Interviewer: The target is bacterial ribosomal RNA large subunit methyltransferase H: MMKILILQVGKTKEKPYQEIEAEFLKRLKPLASVEKATIETSNQEMENQVLSTKIAKISHKTKGEYFIVALDCSGKAFSSEELANFLLQKRDQDSGKIAFVIGGPHGFTPPTLQQADLILSLSKMTFTHQMVRLFLLEQMYRAFTILAHKKYHY

The starting nanobody, numbered sequentially like the target, is: QVKLQQSGGGLVQPGGSLRLSCAASESSYTLLAGGWYRQAPGNQRELVATILSDGRTGYADSVKGRFTISRDNAKNTVYLQMNNLEPGDTAVYYCNLNLFRRPPDPGNYWGQGTQVTVSS

Predicted structure:
Amino acid sequence: MMKILILQVGKTKEKPYQEIEAEFLKRLKPLASVEKATIETSNQEMENQVLSTKIAKISHKTKGEYFIVALDCSGKAFSSEELANFLLQKRDQDSGKIAFVIGGPHGFTPPTLQQADLILSLSKMTFTHQMVRLFLLEQMYRAFTILAHKKYHY
Amino acid sequence: QVKLQQSGGGLVQPGGSLRLSCAASESSYTLLAGGWYRQAPGNQRELVATILSDGRTGYADSVKGRFTISRDNAKNTVYLQMNNLEPGDTAVYYCNLNLFRRPPDPGNYWGQGTQVTVSS
């Protein structure tokens, strides 16, 4: 079973967002082991310091086990099929452990993004970090439905 | 297989300048991010400068105002212009490139290292 860590800055506070996140986490449960880790800090400098330290601890390039995917608009956009194939490759040909890192409201600093193995863009548009989390969860579910040949993706 | 080729470096006097370059061997890749690290004997490798695909840059405090990172996307090459060099800048400099292609095969790649020596 594939292991996915979502490393995020700040909690989801608004109830409608919490409900949608919970629904997709429920749907994902039989498909992958998905865990969330939340970093709470008071400013961007502290956010990126804590993120960089956490990334260095969990990364497969250092002492950890995770392939690091940072979500940033400067990254490469995947199609839904490309995301599905990426997840399949990491499950079958690597450790099967991916950490998706989502920054705070002010985004990532360049040194923090340099630590990533992949910089992935969900869109060239700018979204709130809460919306980015929702989109990631939905897109992961969609990717797994593509791999399972379910009629969720058209 | 992707290989990174570094060039530049060498011996300079304090106050001098050097330009380092780092190029990926294959044109099928897109450069997502580039960085320069340095390592002096007995020390850990430290980040010196980084540049993202959208042009954002970051620098270590010790090199701000003296070093400039730049990139040439057509050549998948990253440059480090080092001005007003100091003896404390003496180290082996390594580039690290985050490269992407389709089908997705993302990864970070290290150059072989280039010696920079600043001495009077």

Designer: Every structure and every effect on binding here is predicted, not measured.

Interviewer: Where does the P106I variant stand against the starting design?

Designer: Far behind, in the prediction. The binder's P106, in CDR3, rests against the target's hydrophobic F67, F86 and L118. With isoleucine, no reliable bound structure emerges. Isoleucine is also hydrophobic, so perhaps this version of the loop depends on proline's rigidity.

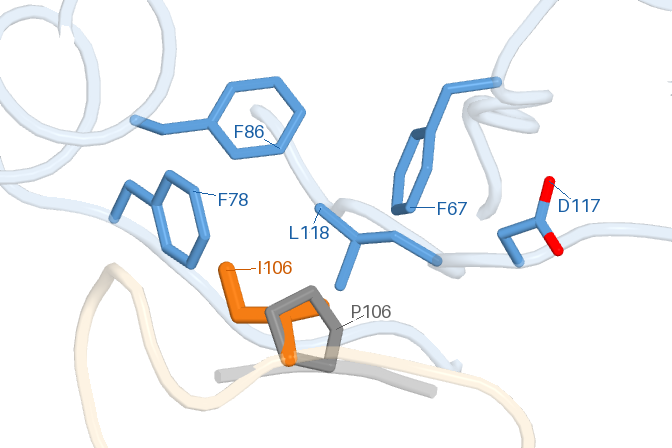
P106I near target F67, F86 and L118, with the old side chain gray, the new one orange and target residues blue. Throughout, dashed lines are the polar contacts of just the one model drawn; the text follows the consensus of the predictions, so the two can differ.

Interviewer: Would S53G, R56H and G58L together make binding worse or better?

Designer: Much worse, as modelled. In CDR2, S53 hydrogen-bonds to the backbone of target S74, R56 forms a salt bridge with target D72 and bonds to the F108 backbone, and G58 just grazes target P110. The variant finds no convincing placement. Histidine is shorter than arginine and mostly neutral, so it may lose the bridge, but any of the replacements could be responsible.

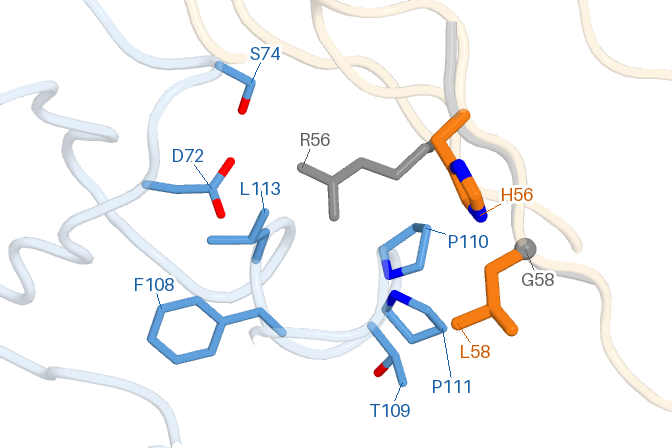
R56H and G58L overlaid on the earlier pose, near target D72, F108 and P110.

Interviewer: Is the interaction likely to be reinforced by P104A?

Designer: No, it is predicted to stay about the same. P104, in CDR3, lies against target F78 and E82. Alanine meets target Q89 instead, while the binder's P103 takes over the old contacts. The binder's R102 loses its salt bridge to E82, and its T50 loses a hydrogen bond to target Q114. Gains and losses seem to cancel, and the starting sequence remains the working design.

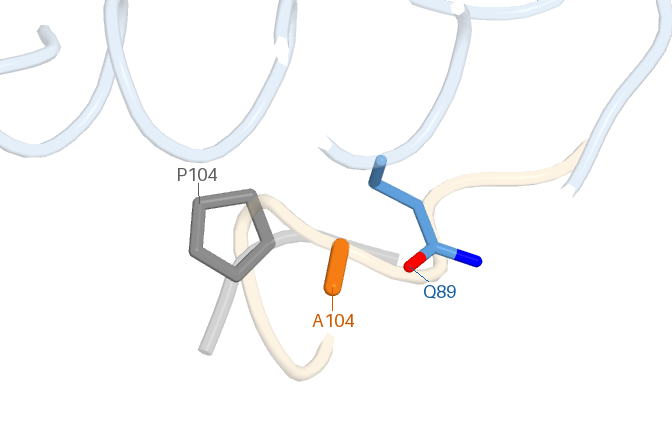
P104A beside target Q89, with the old binder overlaid on the new pose.

Interviewer: Compare a variant carrying A33H, P106I and N108Q with the working design. Which binds more tightly?

Designer: The variant is predicted to, and it becomes the working design. In CDR1, A33 hardly reaches the target, whereas histidine fits against Q114 and I119 and hydrogen-bonds to the A116 backbone. In CDR3, Q108 gives up asparagine's bond to that backbone, but meets target K61 and bonds to D117. I106 keeps contact with target F67 and F86. Histidine plausibly fills unused space, though the credit belongs to the set. P106I, so damaging alone, is tolerated in this company.

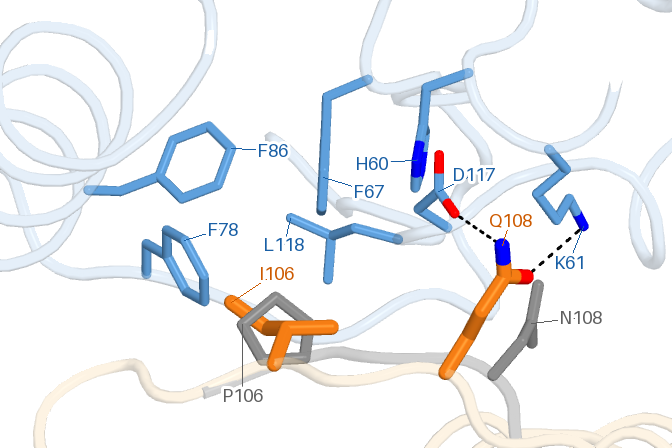
P106I and N108Q among target K61, F67, F86 and D117.

Interviewer: Where does a variant with T50W and R56Y stand?

Designer: It is computed to fall far behind. T50, in CDR2, nestles against target P110, P111 and Q114, hydrogen-bonding to the last. R56 now pairs with target D72 and S74. No dependable complex is predicted after the change. Tryptophan may be too bulky against that helix, and tyrosine cannot supply arginine's charge.

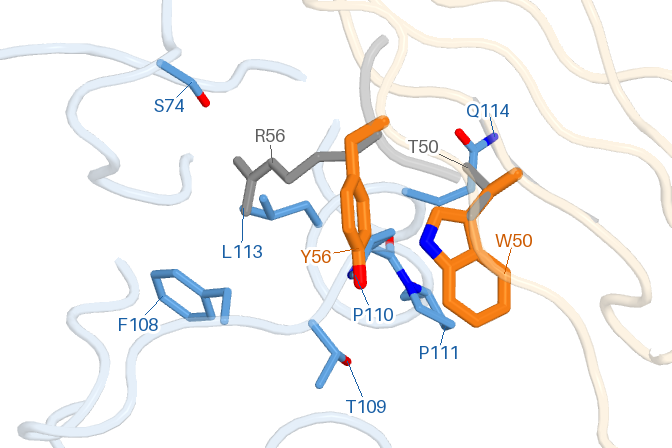
T50W and R56Y overlaid on the earlier pose, near target S74, P110 and Q114.

Interviewer: Would G35H with L52Y weaken or strengthen binding?

Designer: The prediction is that they weaken it greatly. G35, in CDR1, sits at the edge of target Q114, and L52, in CDR2, makes hydrophobic contact with target P110 and L113. The variant has no trustworthy bound position. Both replacements add rings beside the same helix, so crowding is a reasonable guess.

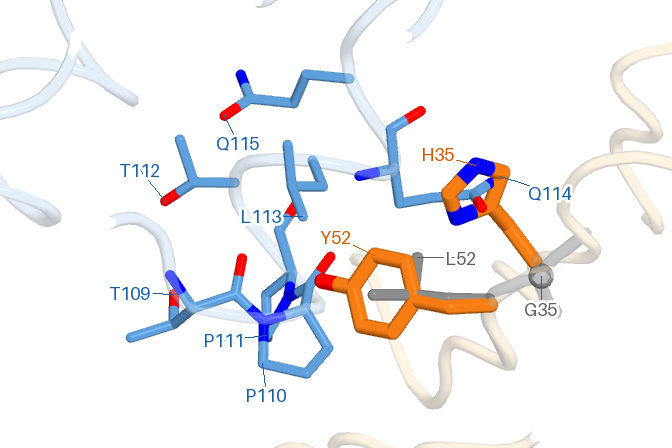
G35H and L52Y overlaid on the earlier pose, near target P110, L113 and Q114.

Interviewer: Are T57F and I106L likely to reinforce the interaction?

Designer: No, they are expected to undermine it badly. Position 57, in CDR2, only brushes target P110 with either side chain. L106 keeps isoleucine's contacts with target F67 and F86 and adds L118, while the binder's Q108 leaves target K61. These modest shifts don't explain so large a drop.

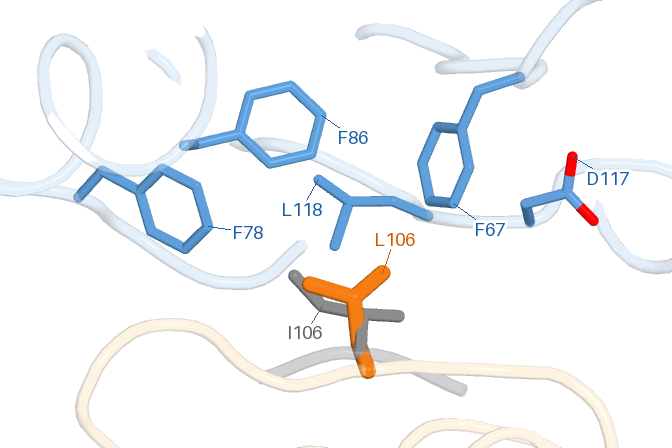
I106L near target F67, F86 and L118.

Interviewer: Which binds more tightly, the working design or a variant with F100Q and R102S?

Designer: The predictions favor the variant, so both replacements are carried forward. In CDR3, F100 leans on target K76 and F78, while R102 bonds to the target's A77 backbone and forms a salt bridge with E82. Q100 scarcely touches K76, and S102 has no stable partner. The binder's P104 and I106 also shed contacts. However, its N96 and N98 gain hydrogen bonds to target K61, and its P103 meets E82. My inference is that the loop settles into a better overall fit, which outweighs the lost salt bridge.

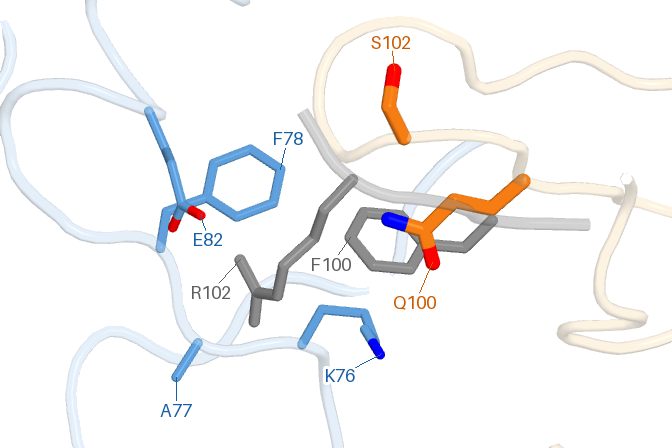
F100Q and R102S near target K76, F78 and E82.

Interviewer: Where does P104A stand when made in this working design?

Designer: Ahead, by prediction, and it is kept. Here P104 lies along the target helix at N85, F86 and Q89. Alanine retains N85 and Q89, and the binder's I106 regains F86, although T50 slips off target P111. A smaller, less constrained residue may let I106 settle in. The same replacement was neutral earlier, so its value seems to depend on the surrounding loop.

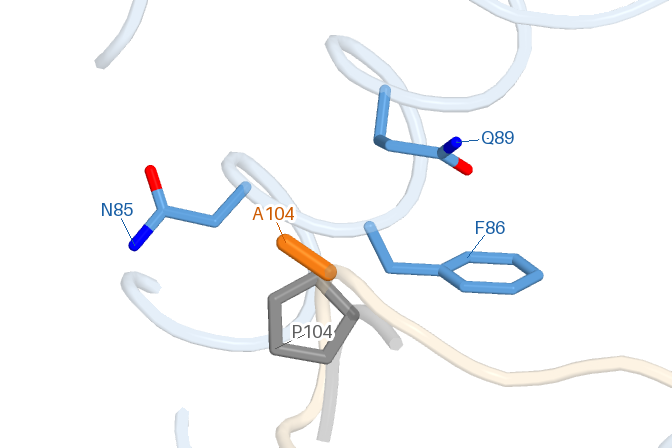
P104A beside target N85, F86 and Q89.

Interviewer: Would I106S make it a worse or a better binder?

Designer: Worse, as computed. I106 now sits among target F78, F86 and L118, with its backbone hydrogen-bonded to K90. Serine only skims target F67, K90 and L118, and the binder's N96 and W110 stop resting against target K61. A small polar side chain probably leaves this hydrophobic patch poorly covered.

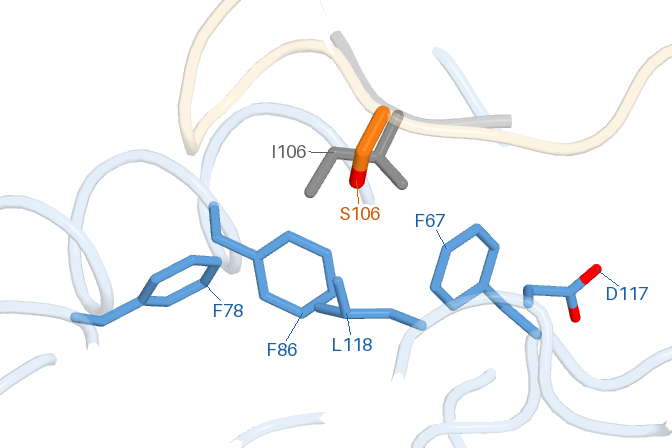
I106S near target F78, F86 and L118.

Interviewer: Is the interaction likely to be reinforced by L32H, G34N and I106L?

Designer: No, the prediction has it sharply undermined. In CDR1, H32 keeps leucine's contact with target K76 and adds contact and a backbone bond at I119, while N34 preserves glycine's backbone bond to target Q114. But L106 holds only L118, losing F78, F86 and K90. The binder's framework Y37 also loses its hydrogen bond to target Q114, and N96 loses its bond to K61. Those losses may outweigh the gains, though I can't assign them to one replacement.

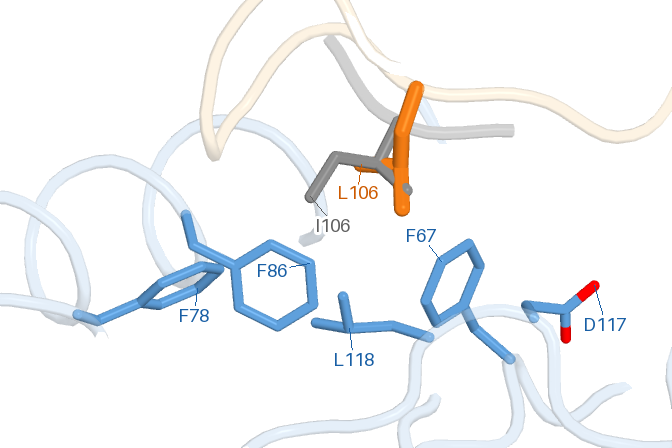
I106L among target F78, F86 and L118.

Interviewer: Compare H33Y, G35T and Q108Y, made together, with the working design. Which binds more tightly?

Designer: The working design, by a wide predicted margin. Its H33 contacts target Q114, A116 and I119, G35 borders Q114, and Q108 lies against K61. The variant yields no credible complex. Every replacement is larger than the original, so there may be too little room.

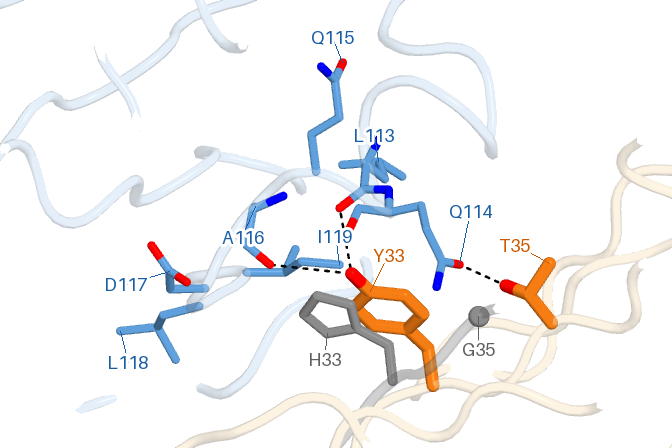
H33Y and G35T near target Q114, A116 and I119.

Interviewer: Where does a variant with H33T, Q100K and P103Y stand?

Designer: Far behind in the modelling, again without a reliable placement. Threonine may be too short for H33's bond to the target's A116 backbone. Lysine at 100 would bring a positive charge near target K76, and tyrosine replaces the compact P103 against target F78 and E82. Each is a possible cause.

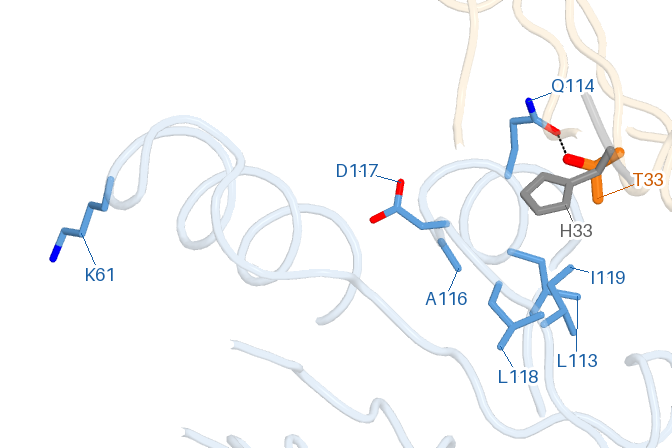
H33T near target Q114, A116 and I119.

Interviewer: Would T50H and L52V make binding worse or better?

Designer: Much worse, according to the prediction. H50 keeps threonine's contacts with target P110 and Q114, hydrogen bond included, and adds L113. The shorter V52 leaves target P110 and L113 for S74. Elsewhere, the binder's H33 and Y37 lose their hold on Q114, and N96 loses its bond to K61. This suggests the binder shifts, so preserving a local bond isn't enough.

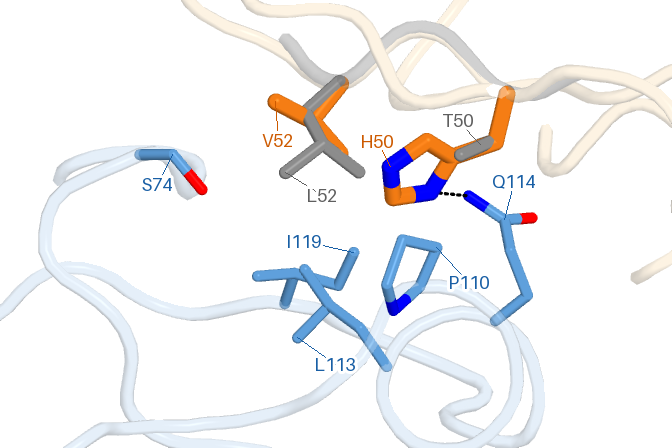
T50H and L52V near target S74, P110, L113 and Q114, with the old binder overlaid on the new pose.

Interviewer: Are T50I, N96K and P103L likely to reinforce the interaction?

Designer: No, a severe weakening is predicted. I50 covers target P110, P111 and Q114 but lacks the hydroxyl that bonds to Q114. N96 links target K61 and Q114, whereas lysine bonds only to the Q114 backbone and may repel K61. L103 keeps proline's contacts with target F78 and E82. The binder's Y37 and N98 also lose their bonds to Q114 and K61 respectively, so a disrupted polar network is the likely explanation.

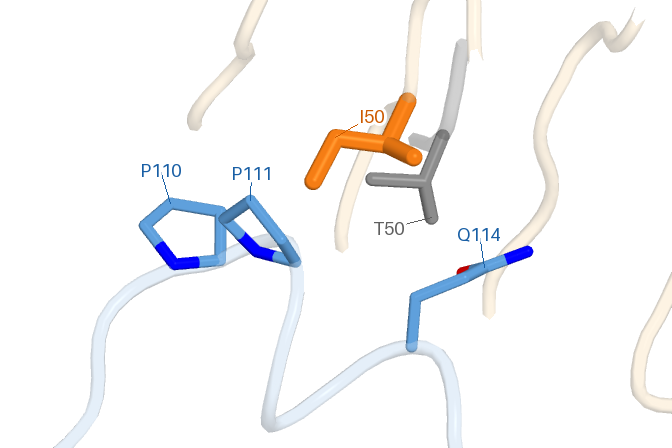
T50I beside target P110, P111 and Q114.

Interviewer: Which binds more tightly, the working design or a variant with L52I and R56I?

Designer: The working design is expected to, by far. I52 retains leucine's contacts with target P110 and L113 and adds I119. I56 touches P110 but gives up arginine's salt bridge to target D72 and hydrogen bond to S74. The bonds from binder Y37 to Q114 and from the I106 backbone to K90 also disappear. Extra hydrophobic contact apparently cannot make up for these polar links.

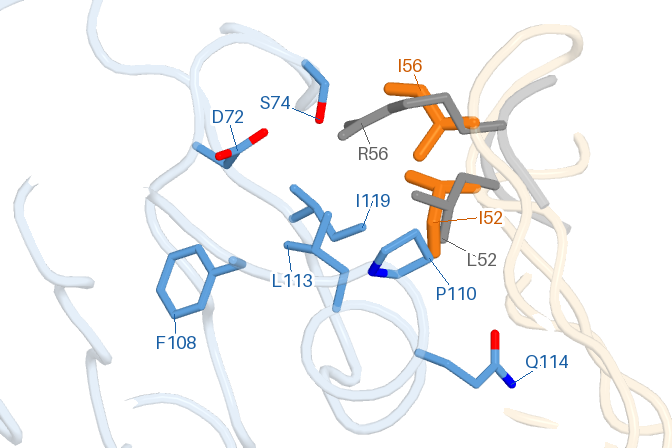
L52I and R56I near target D72, S74, P110 and L113.

Interviewer: Which design is best overall?

Designer: The one carrying A33H, F100Q, R102S, P104A, P106I and N108Q. It has a confidently modelled interface and is predicted to bind far better than the start: QVKLQQSGGGLVQPGGSLRLSCAASESSYTLLHGGWYRQAPGNQRELVATILSDGRTGYADSVKGRFTISRDNAKNTVYLQMNNLEPGDTAVYYCNLNLQRSPADIGQYWGQGTQVTVSS

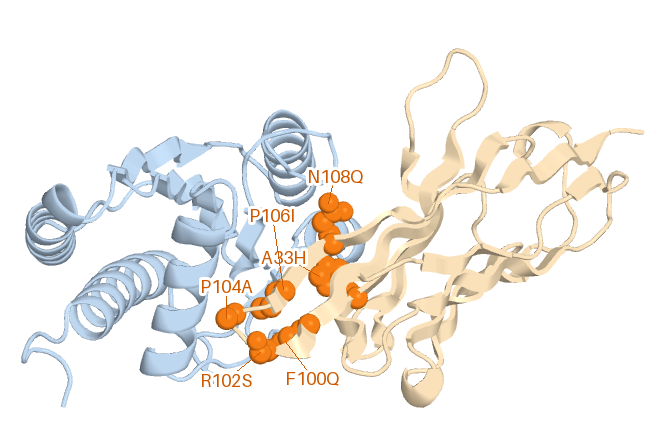
The final complex, with the target pale blue, the binder pale orange and the changed side chains as orange spheres.

Interviewer: What does this target want from a binder?

Designer: The predictions favor a hydrogen-bond network around target Q114, supplied by the binder's Y37, T50, N96 and the G34 backbone, with H33 fitted alongside. Neutral amides at binder positions 96, 98 and 108 suit target K61. In CDR2, they favor leucine at 52 against target P110 and L113, and arginine at 56 for D72. In CDR3, they favor isoleucine at 106 on the target's F78, F86 and L118 patch, provided the rest of the design accommodates it, with compact P103 and A104 nearby. The original F100 and R102 appear dispensable as a pair.

They disfavor serine at 106, extra bulk at 35 or 50, losing the charge at 56, and added lysines near target K61 or K76. Apart from the serine, those warnings come from combined replacements, so they are less certain for any single position.